# A nanobody against the sulfur reduction protein DsrE

The nanobody covers a mostly helical face of DsrE, a protein from an unclassified Candidatus Heimdallarchaeota archaeon. This surface mixes acidic side chains with hydrophobic patches and a histidine.

Target: MPQKILIMVTFGEDYPDRYEPPLHLATLSATLDTEVQMVYTMQGGLLLKKGTAQRVIAGVGKQPYIELVREVKEFGVKVYVCSPTLERYGLTKDDFIDEVDDIVGGMYAVTEALDADLVFTF

Starting nanobody: QVQLVESGGGLVQPGGSLRLSCVDSRSIKDADLMNWYRQAPGKERELVAALAAGGSTKYADSVKGRFTISRDNAKNTVYLQMRDLKPEDTAVYYCNLRPYDPFGRRPWGQGTQVTVSS

Co-folded model of the target and the binder:
């Protein structure tokens, strides 16, 4: 069975210096024939909202966050948002960009972390 | 200013070979990930091949066994060796380098055209 890597993203749009490193690590991980999942939780889920993902940019000359996510998904990386984010902010699945594969709960995060060979948290 | 130039494209018959080159003013030995993408008319850009600094690679299923990504640090060049070319490989090919800090620049460069036809 391929090794599994889980990447947790907790920061929101106010931390542009953090946008790229988790995504870059996801793409590097994918070159190692691993199963790579990203779970956006806390403020991180808000990065993947429609409108927000198209608007936020890490710096001058950079691409909108949605374009970075699209590139990461071309490497086969799965992208999820944690359901407490939806509850806290009154959101539904339709509020997130199409690049989000699914909404997942806390038990999914625990189960996948227990099964992962490596967990990164940002 | 970083300048990234793709070359080596051309018109070839099915079954033919081409080697694409990607030259960058930056030292490629410091890049974490070196990628080739392609975009055919009317289609979205797709990843073709990736080479990580540690030597690991990833290929699109449609090109596995036919394309090989490599680098020559002395010439500061990333290559895409394409063999057994097919009409569906017709596209503009683009490369990018991803140092520790990013997903490349916008807009994409001019790329290099590969046309496979009888």
């Amino acid at each position: 069975m391929p090794q599994k890597i889980l990447i947790m993203v907790t920061f929101g749009e106010d931390y542009p210096d953090r946008y790229e490193p988790p995504l870059h690590l996801a793409t590097l991980s994918a070159t190692l024939d691993t199963e790579v999942q990203m779970v956006y939780t806390m403020q991180g889920g808000l990065l993947l909202k429609k409108g927000t993902a198209q608007r936020v940019i890490a710096g001058v000359g950079k691409q909108p966050y949605i374009e970075l996510v699209r590139e990461v998904k071309e490497f086969g990386v799965k992208v999820y948002v944690c359901s407490p984010t939806l509850e806290r902010y009154g959101l539904t699945k339709d509020d997130f960009i199409d690049e989000v594969d699914d909404i997942v709960g806390g038990m999914y995060a625990v189960t996948e972390a227990l099964d992962a060979d490596l967990v990164f948290t940002f | 200013q970083v300048q990234l130039v793709e070359s080596g494209g051309g018109l070839v018959q099915p079954g033919g070979s081409l080697r694409l080159s990607c030259v960058d003013s930056r030292s490629i030995k410091d890049a974490d990930l070196m990628n080739w993408y392609r975009q055919a008319p009317g289609k979205e850009r797709e990843l073709v091949a990736a080479l990580a600094a540690g030597g690991s690679t990833k290929y699109a299923d449609s090109v596995k066994g036919r394309f090989t990504i490599s680098r020559d640090n002395a010439k500061n060049t990333v290559y895409l060796q394409m063999r057994d070319l097919k009409p569906e490989d017709t596209a503009v090919y683009y490369c990018n380098l991803r140092p520790y800090d990013p997903f490349g620049r916008r807009p994409w460069g001019q790329g290099t055209q590969v046309t496979v036809s009888s």

Every complex here is a model, so structures and binding outcomes alike are predicted rather than measured. Numbering is sequential along each chain, not an antibody scheme. Each trial makes substitutions in the parent, the best binder so far.

## The binding loops and the helical face

What does D101→T/P102→S do in CDR3? The modelled interaction is about unchanged, and the parent stays. S102 gains a backbone hydrogen bond to target K62 and T101 makes no lasting contact, while binder L47 loses its backbone bond to target E74.

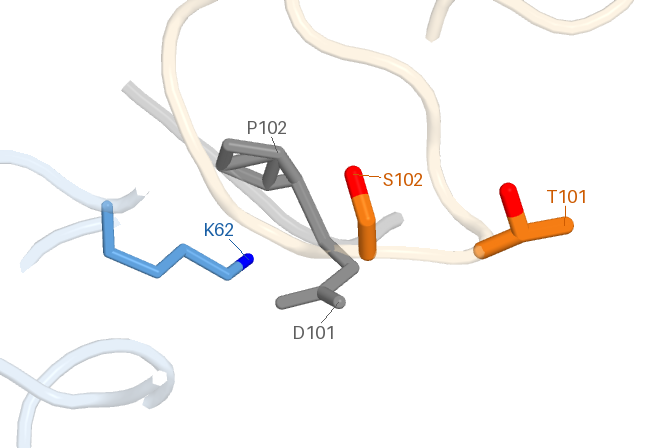
D101→T/P102→S near target K62, with the old binder overlaid on the new pose (old side chains gray, new orange, target blue). Each close-up shows one of several predicted models, with close polar atoms joined by dashes; only those that persist from model to model count as bonds in the text.

How does D32→W/A50→L, in CDR1 and CDR2, fare? It scores far below the parent in silico, with no reliable pose. D32 had hydrogen-bonded to target H24, and A50 lay against target F75. Either larger side chain may crowd the interface.

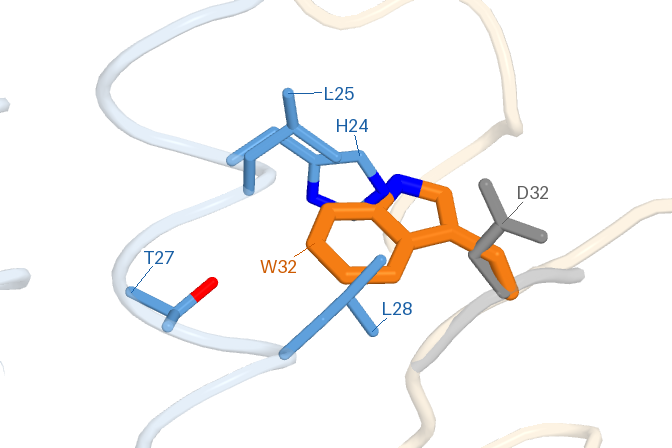
D32→W overlaid on the earlier pose, near target H24, T27 and L28.

What follows from R98→P/R105→Q/R106→G in CDR3? The predicted interaction gets much weaker, and the pose is uncertain. R98 had formed a salt bridge with target E71, and R106 rested on target Q63. Removing three positive charges may suit this acidic surface poorly.

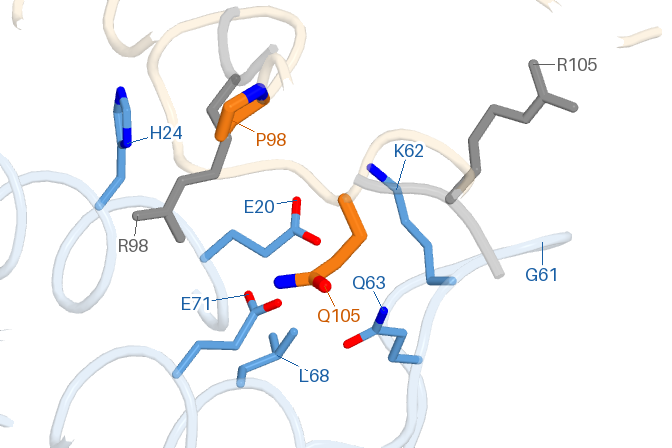
R98→P/R105→Q overlaid on the earlier pose, near target E20, H24, Q63 and E71.

What about D32→L/L33→S/F103→E? It underperforms badly in silico and cannot be placed reliably. L33 had covered target L28 and F75, while F103 sat among target L23, L68 and V72, beside E20 and E71. Lost hydrophobic contact and charge repulsion are both plausible causes.

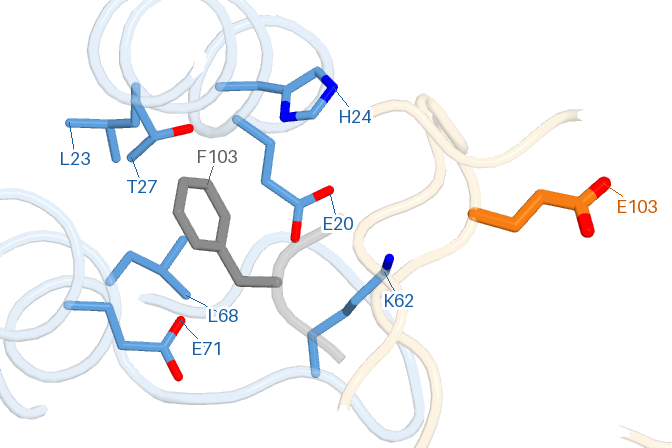
F103→E overlaid on the earlier pose, near target E20, L23, L68 and E71.

How does T57→I/K58→R/F103→L compare? It is predicted to match the parent, which is kept. R58 hydrogen-bonds to the backbone of target A30 and F75, while I57 still only grazes target T31. L103 keeps much of the old hydrophobic contact, suggesting that a ring is not essential there.

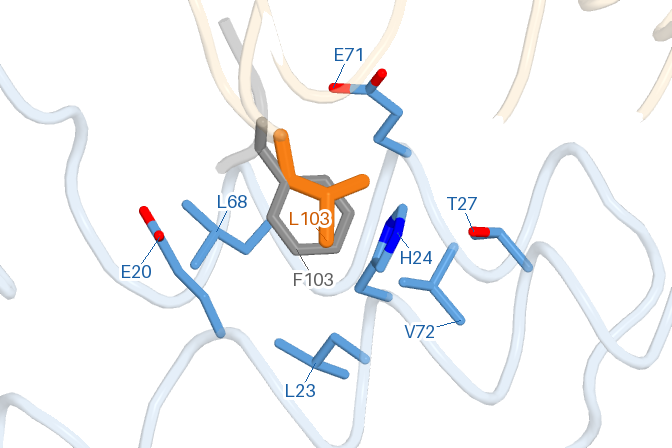
F103→L among target L23, H24, L68 and E71.

## CDR1 and CDR2 around target T31

What happens with L33→E/S56→T? The modelled interaction weakens sharply, leaving no dependable pose. Glutamate puts a charge where leucine met target L28 and F75, and threonine adds a methyl where serine hydrogen-bonded to target T31. Either could be responsible.

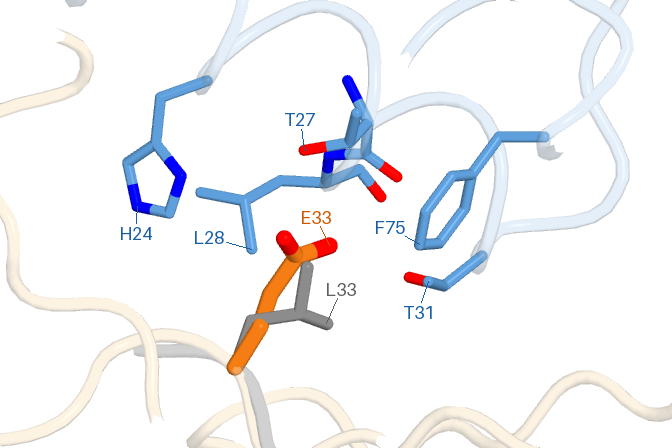
L33→E overlaid on the earlier pose, near target L28, T31 and F75.

And with D32→S/S56→V/P99→H? This variant scores far below the parent computationally, again without a trustworthy pose. Valine cannot make the side-chain hydrogen bond that S56 offered target T31. D32 and P99, both near target H24, change too, so the cause is unresolved.

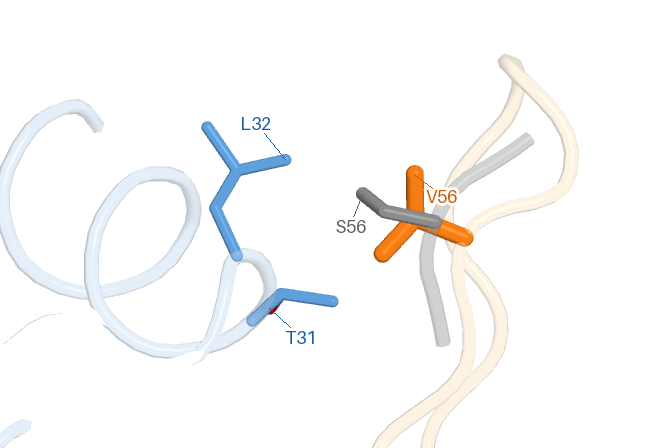
S56→V beside target T31 and L32.

## CDR3 around target H24 and E71

What does R98→I/F103→Y bring? It outperforms the parent in silico and replaces it. I98 only brushes target H24 and E71, and binder R105 takes over the salt bridge to E71. Y103 leaves the phenylalanine's patch for target V60. The loop seems to rearrange, and neither substitution can be credited alone.

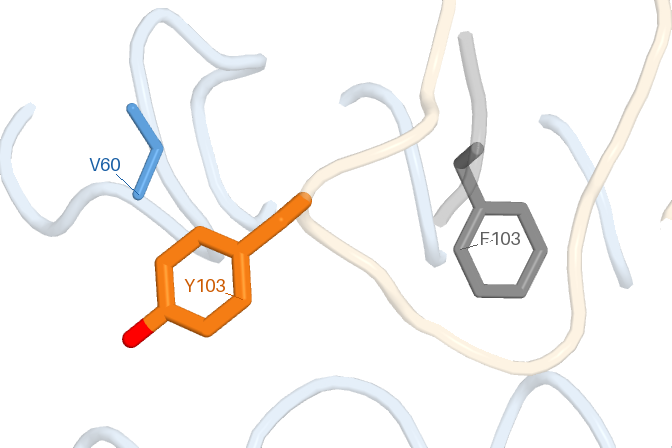
F103→Y near target V60, with the old binder overlaid on the new pose.

Where does P99→L/Y100→D lead? The modelled interaction gets stronger, making this the new parent. The old residues grazed target H24, and the new ones make no lasting contact, so the benefit is probably indirect. Binder R106 gains a salt bridge to target E20 and binder K58 bonds to the backbone of target F75, although R105 loses its bridge.

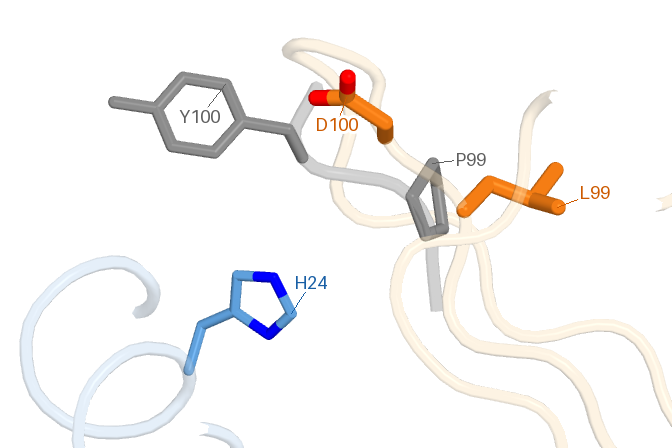
P99→L/Y100→D near target H24.

What is the effect of L99→P/R105→E? The prediction is level with the parent, which stays. P99 gains a backbone hydrogen bond to target H24 as binder D32 loses its own bond there, possibly an even trade. Position 105 has no lasting contact with either charge.

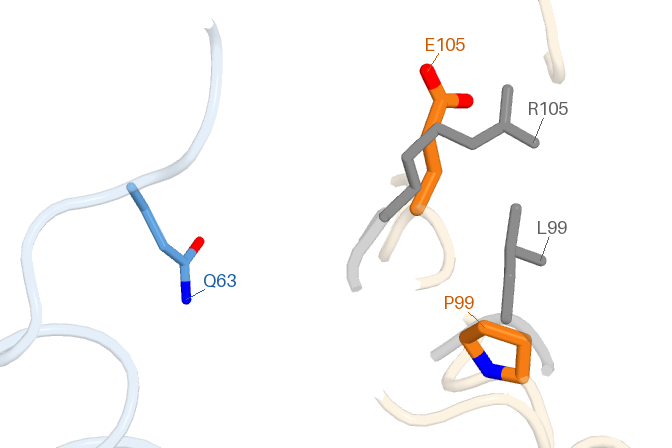
L99→P/R105→E, with target Q63 drawn.

How does K29→S/G104→A, in CDR1 and CDR3, turn out? It underperforms heavily in silico. Position 29 has no lasting contact either way, but A104 lacks the glycine's backbone bond to target Q63. Binder Y37 and S56 also lose their bonds to target E74 and T31. Glycine may permit a loop shape that alanine disfavors.

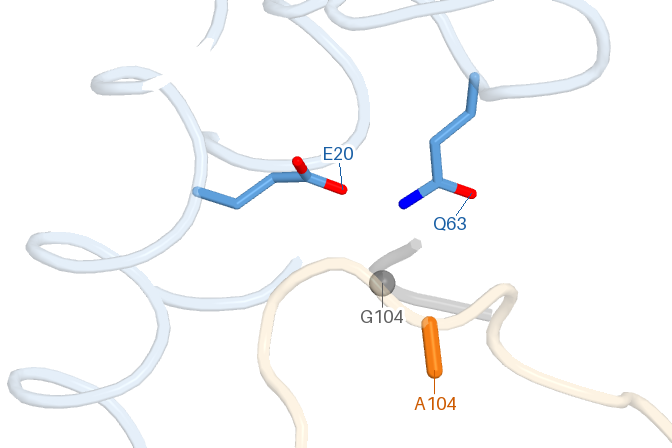
G104→A near target E20 and Q63.

What comes of I98→R/Y103→E? The predicted interaction gets weaker. R98 gains a salt bridge to target E20 and a hydrogen bond to target H24, while E103 still touches target V60. Binder L33 and R106 lose contact with target T27 and L68, so the new polar bonds may not repay the lost packing.

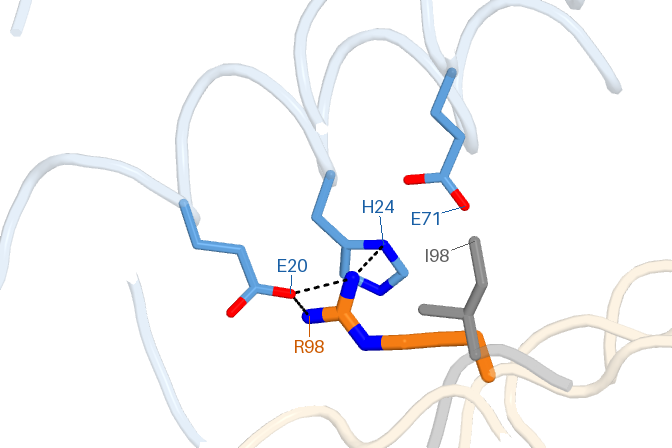
I98→R near target E20, H24 and E71.

What does A53→G/L99→P/D101→S, in CDR2 and CDR3, do? It scores above the parent in the model and is carried forward. G53 makes no lasting contact and S101 only skims target H24, but the pose shifts. The backbones of P99 and D100 now bond to H24 in place of binder D32, and binder I98 reaches target F75. Restoring proline gave no net gain alongside R105→E, so its companions probably matter.

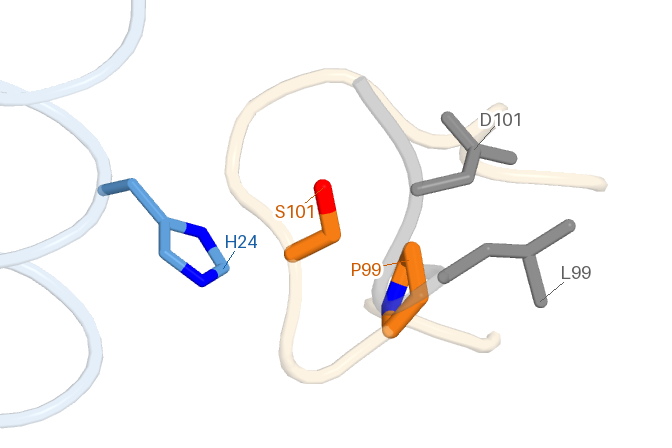
L99→P/D101→S beside target H24.

## The CDR3 tip and the flanking loops

How does I98→Y/S101→P/P102→G perform? The modelled interaction becomes far weaker. Y98 leans on target H24 instead of E71 and F75, and P101 makes no lasting contact. G102 gives up the proline's hold on target E20, P21 and H24. Moving a proline and adding a glycine may reshape the loop.

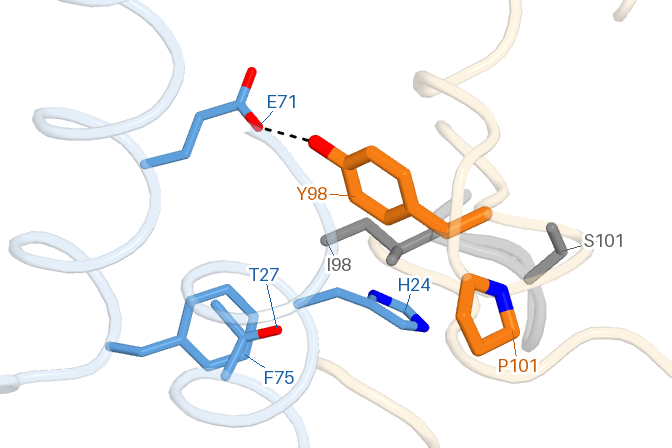
I98→Y/S101→P near target H24, T27, E71 and F75.

What about S56→R/P102→V? In silico it falls far below the parent. R56 touches target L32 instead of bonding to the backbone of target T31, and V102 misses target P21. Binder K58 and I98 also lose interactions with target F75, suggesting a wider disturbance.

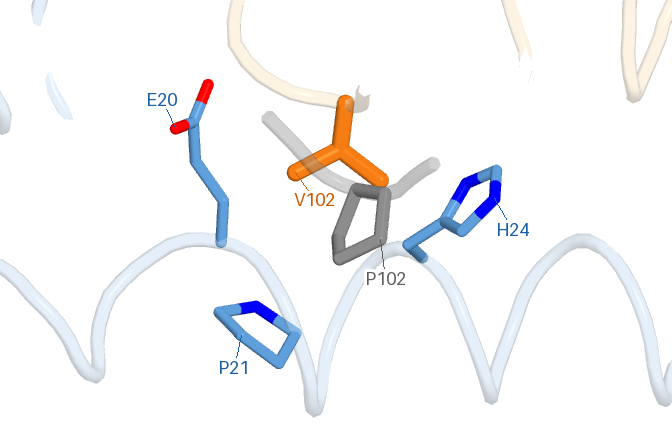
P102→V beside target E20, P21 and H24.

What results from A50→M/P102→L/R106→Y? Predicted binding is much weaker, with no credible pose. R106 had hydrogen-bonded to target H24 and paired with target E71, and tyrosine cannot supply that charge. Larger residues may also fit poorly where A50 met target F75 and P102 met target P21.

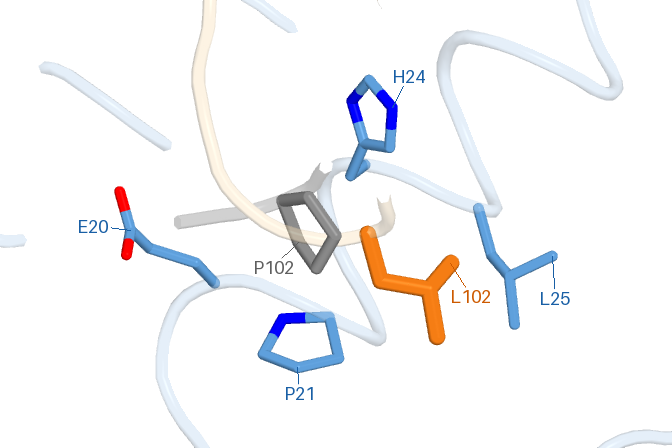
P102→L near target E20, P21, H24 and L25.

How does L33→R/I98→V/S101→T compare? It underperforms the parent by a wide computed margin. R33 hydrogen-bonds to target T27 but abandons target T31 and F75, and the shorter V98 also misses F75. T101 skims target H24 as serine did. Uncovering F75 is a plausible cost.

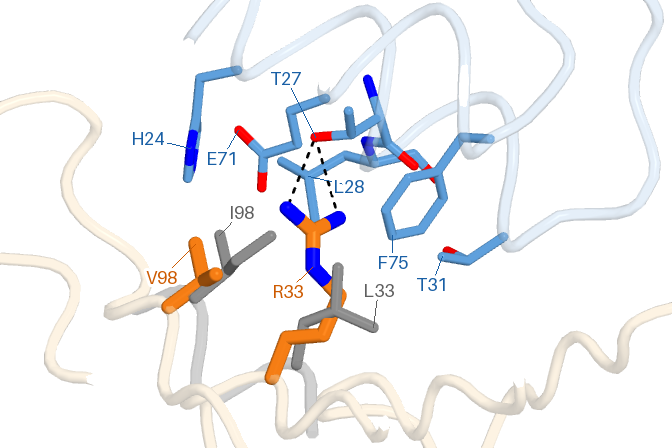
L33→R/I98→V near target T27, T31, E71 and F75.

What happens with A52→H/P102→H? The modelled interaction gets much weaker, and no pose is convincing. A52 had lightly touched target T31, while P102 fitted against target E20, P21 and H24. A polar ring may be too bulky at either site.

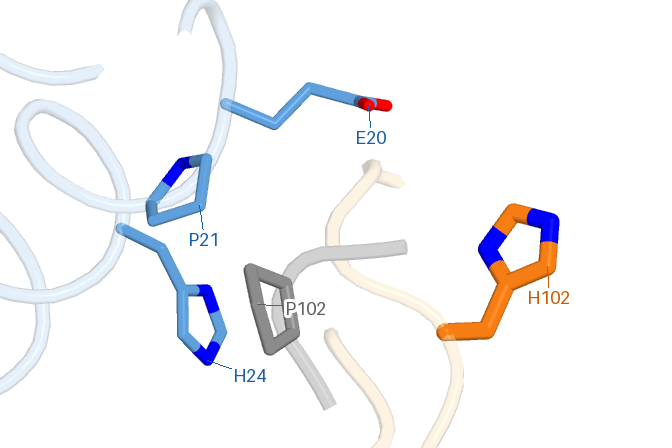
P102→H overlaid on the earlier pose, near target E20, P21 and H24.

## What this surface asks of a binder

The best design carries A53→G/R98→I/Y100→D/D101→S/F103→Y. It scores far above the starting nanobody in silico, with a confidently modelled interface.

Best design: QVQLVESGGGLVQPGGSLRLSCVDSRSIKDADLMNWYRQAPGKERELVAALAGGGSTKYADSVKGRFTISRDNAKNTVYLQMRDLKPEDTAVYYCNLIPDSPYGRRPWGQGTQVTVSS

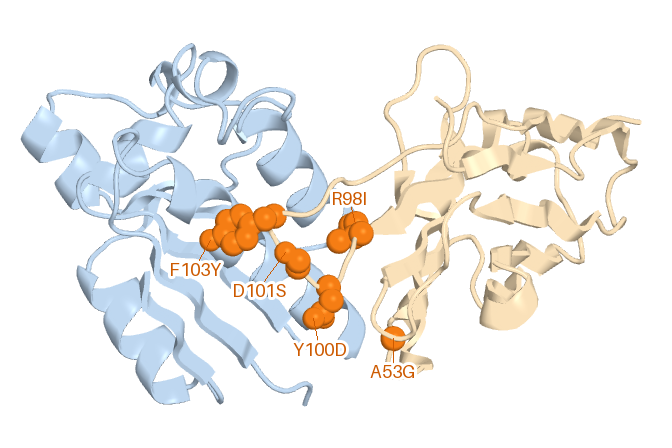
The whole final complex, with the target pale blue, the binder pale orange and side chains that differ from the start as orange spheres.

Every trial combined substitutions, so preferences at single positions are inferences. The predictions favor hydrophobic cover for target F75, supplied by binder L33, L47, I98 and a small A50. Nearby, binder S56 and K58 hydrogen-bond to the target backbone at T31 and F75.

They also favor polar partners for the target's glutamates: framework Y37 and R45 for E74, and CDR3 R106 for E71. Target H24 takes hydrogen bonds from R106 and the backbones of P99 and D100. At the loop tip, binder P102 and Y103 lie against target P21, and Y103 bonds to target D17 and K62.

The predictions discourage polar or charged residues at binder position 33, extra bulk at 50, 52 or 56, glutamate at 103, and loss of G104 or R106. Serine was tolerated at 102 when that position hardly met the target, but once the proline was seated, every variant replacing it fared far worse.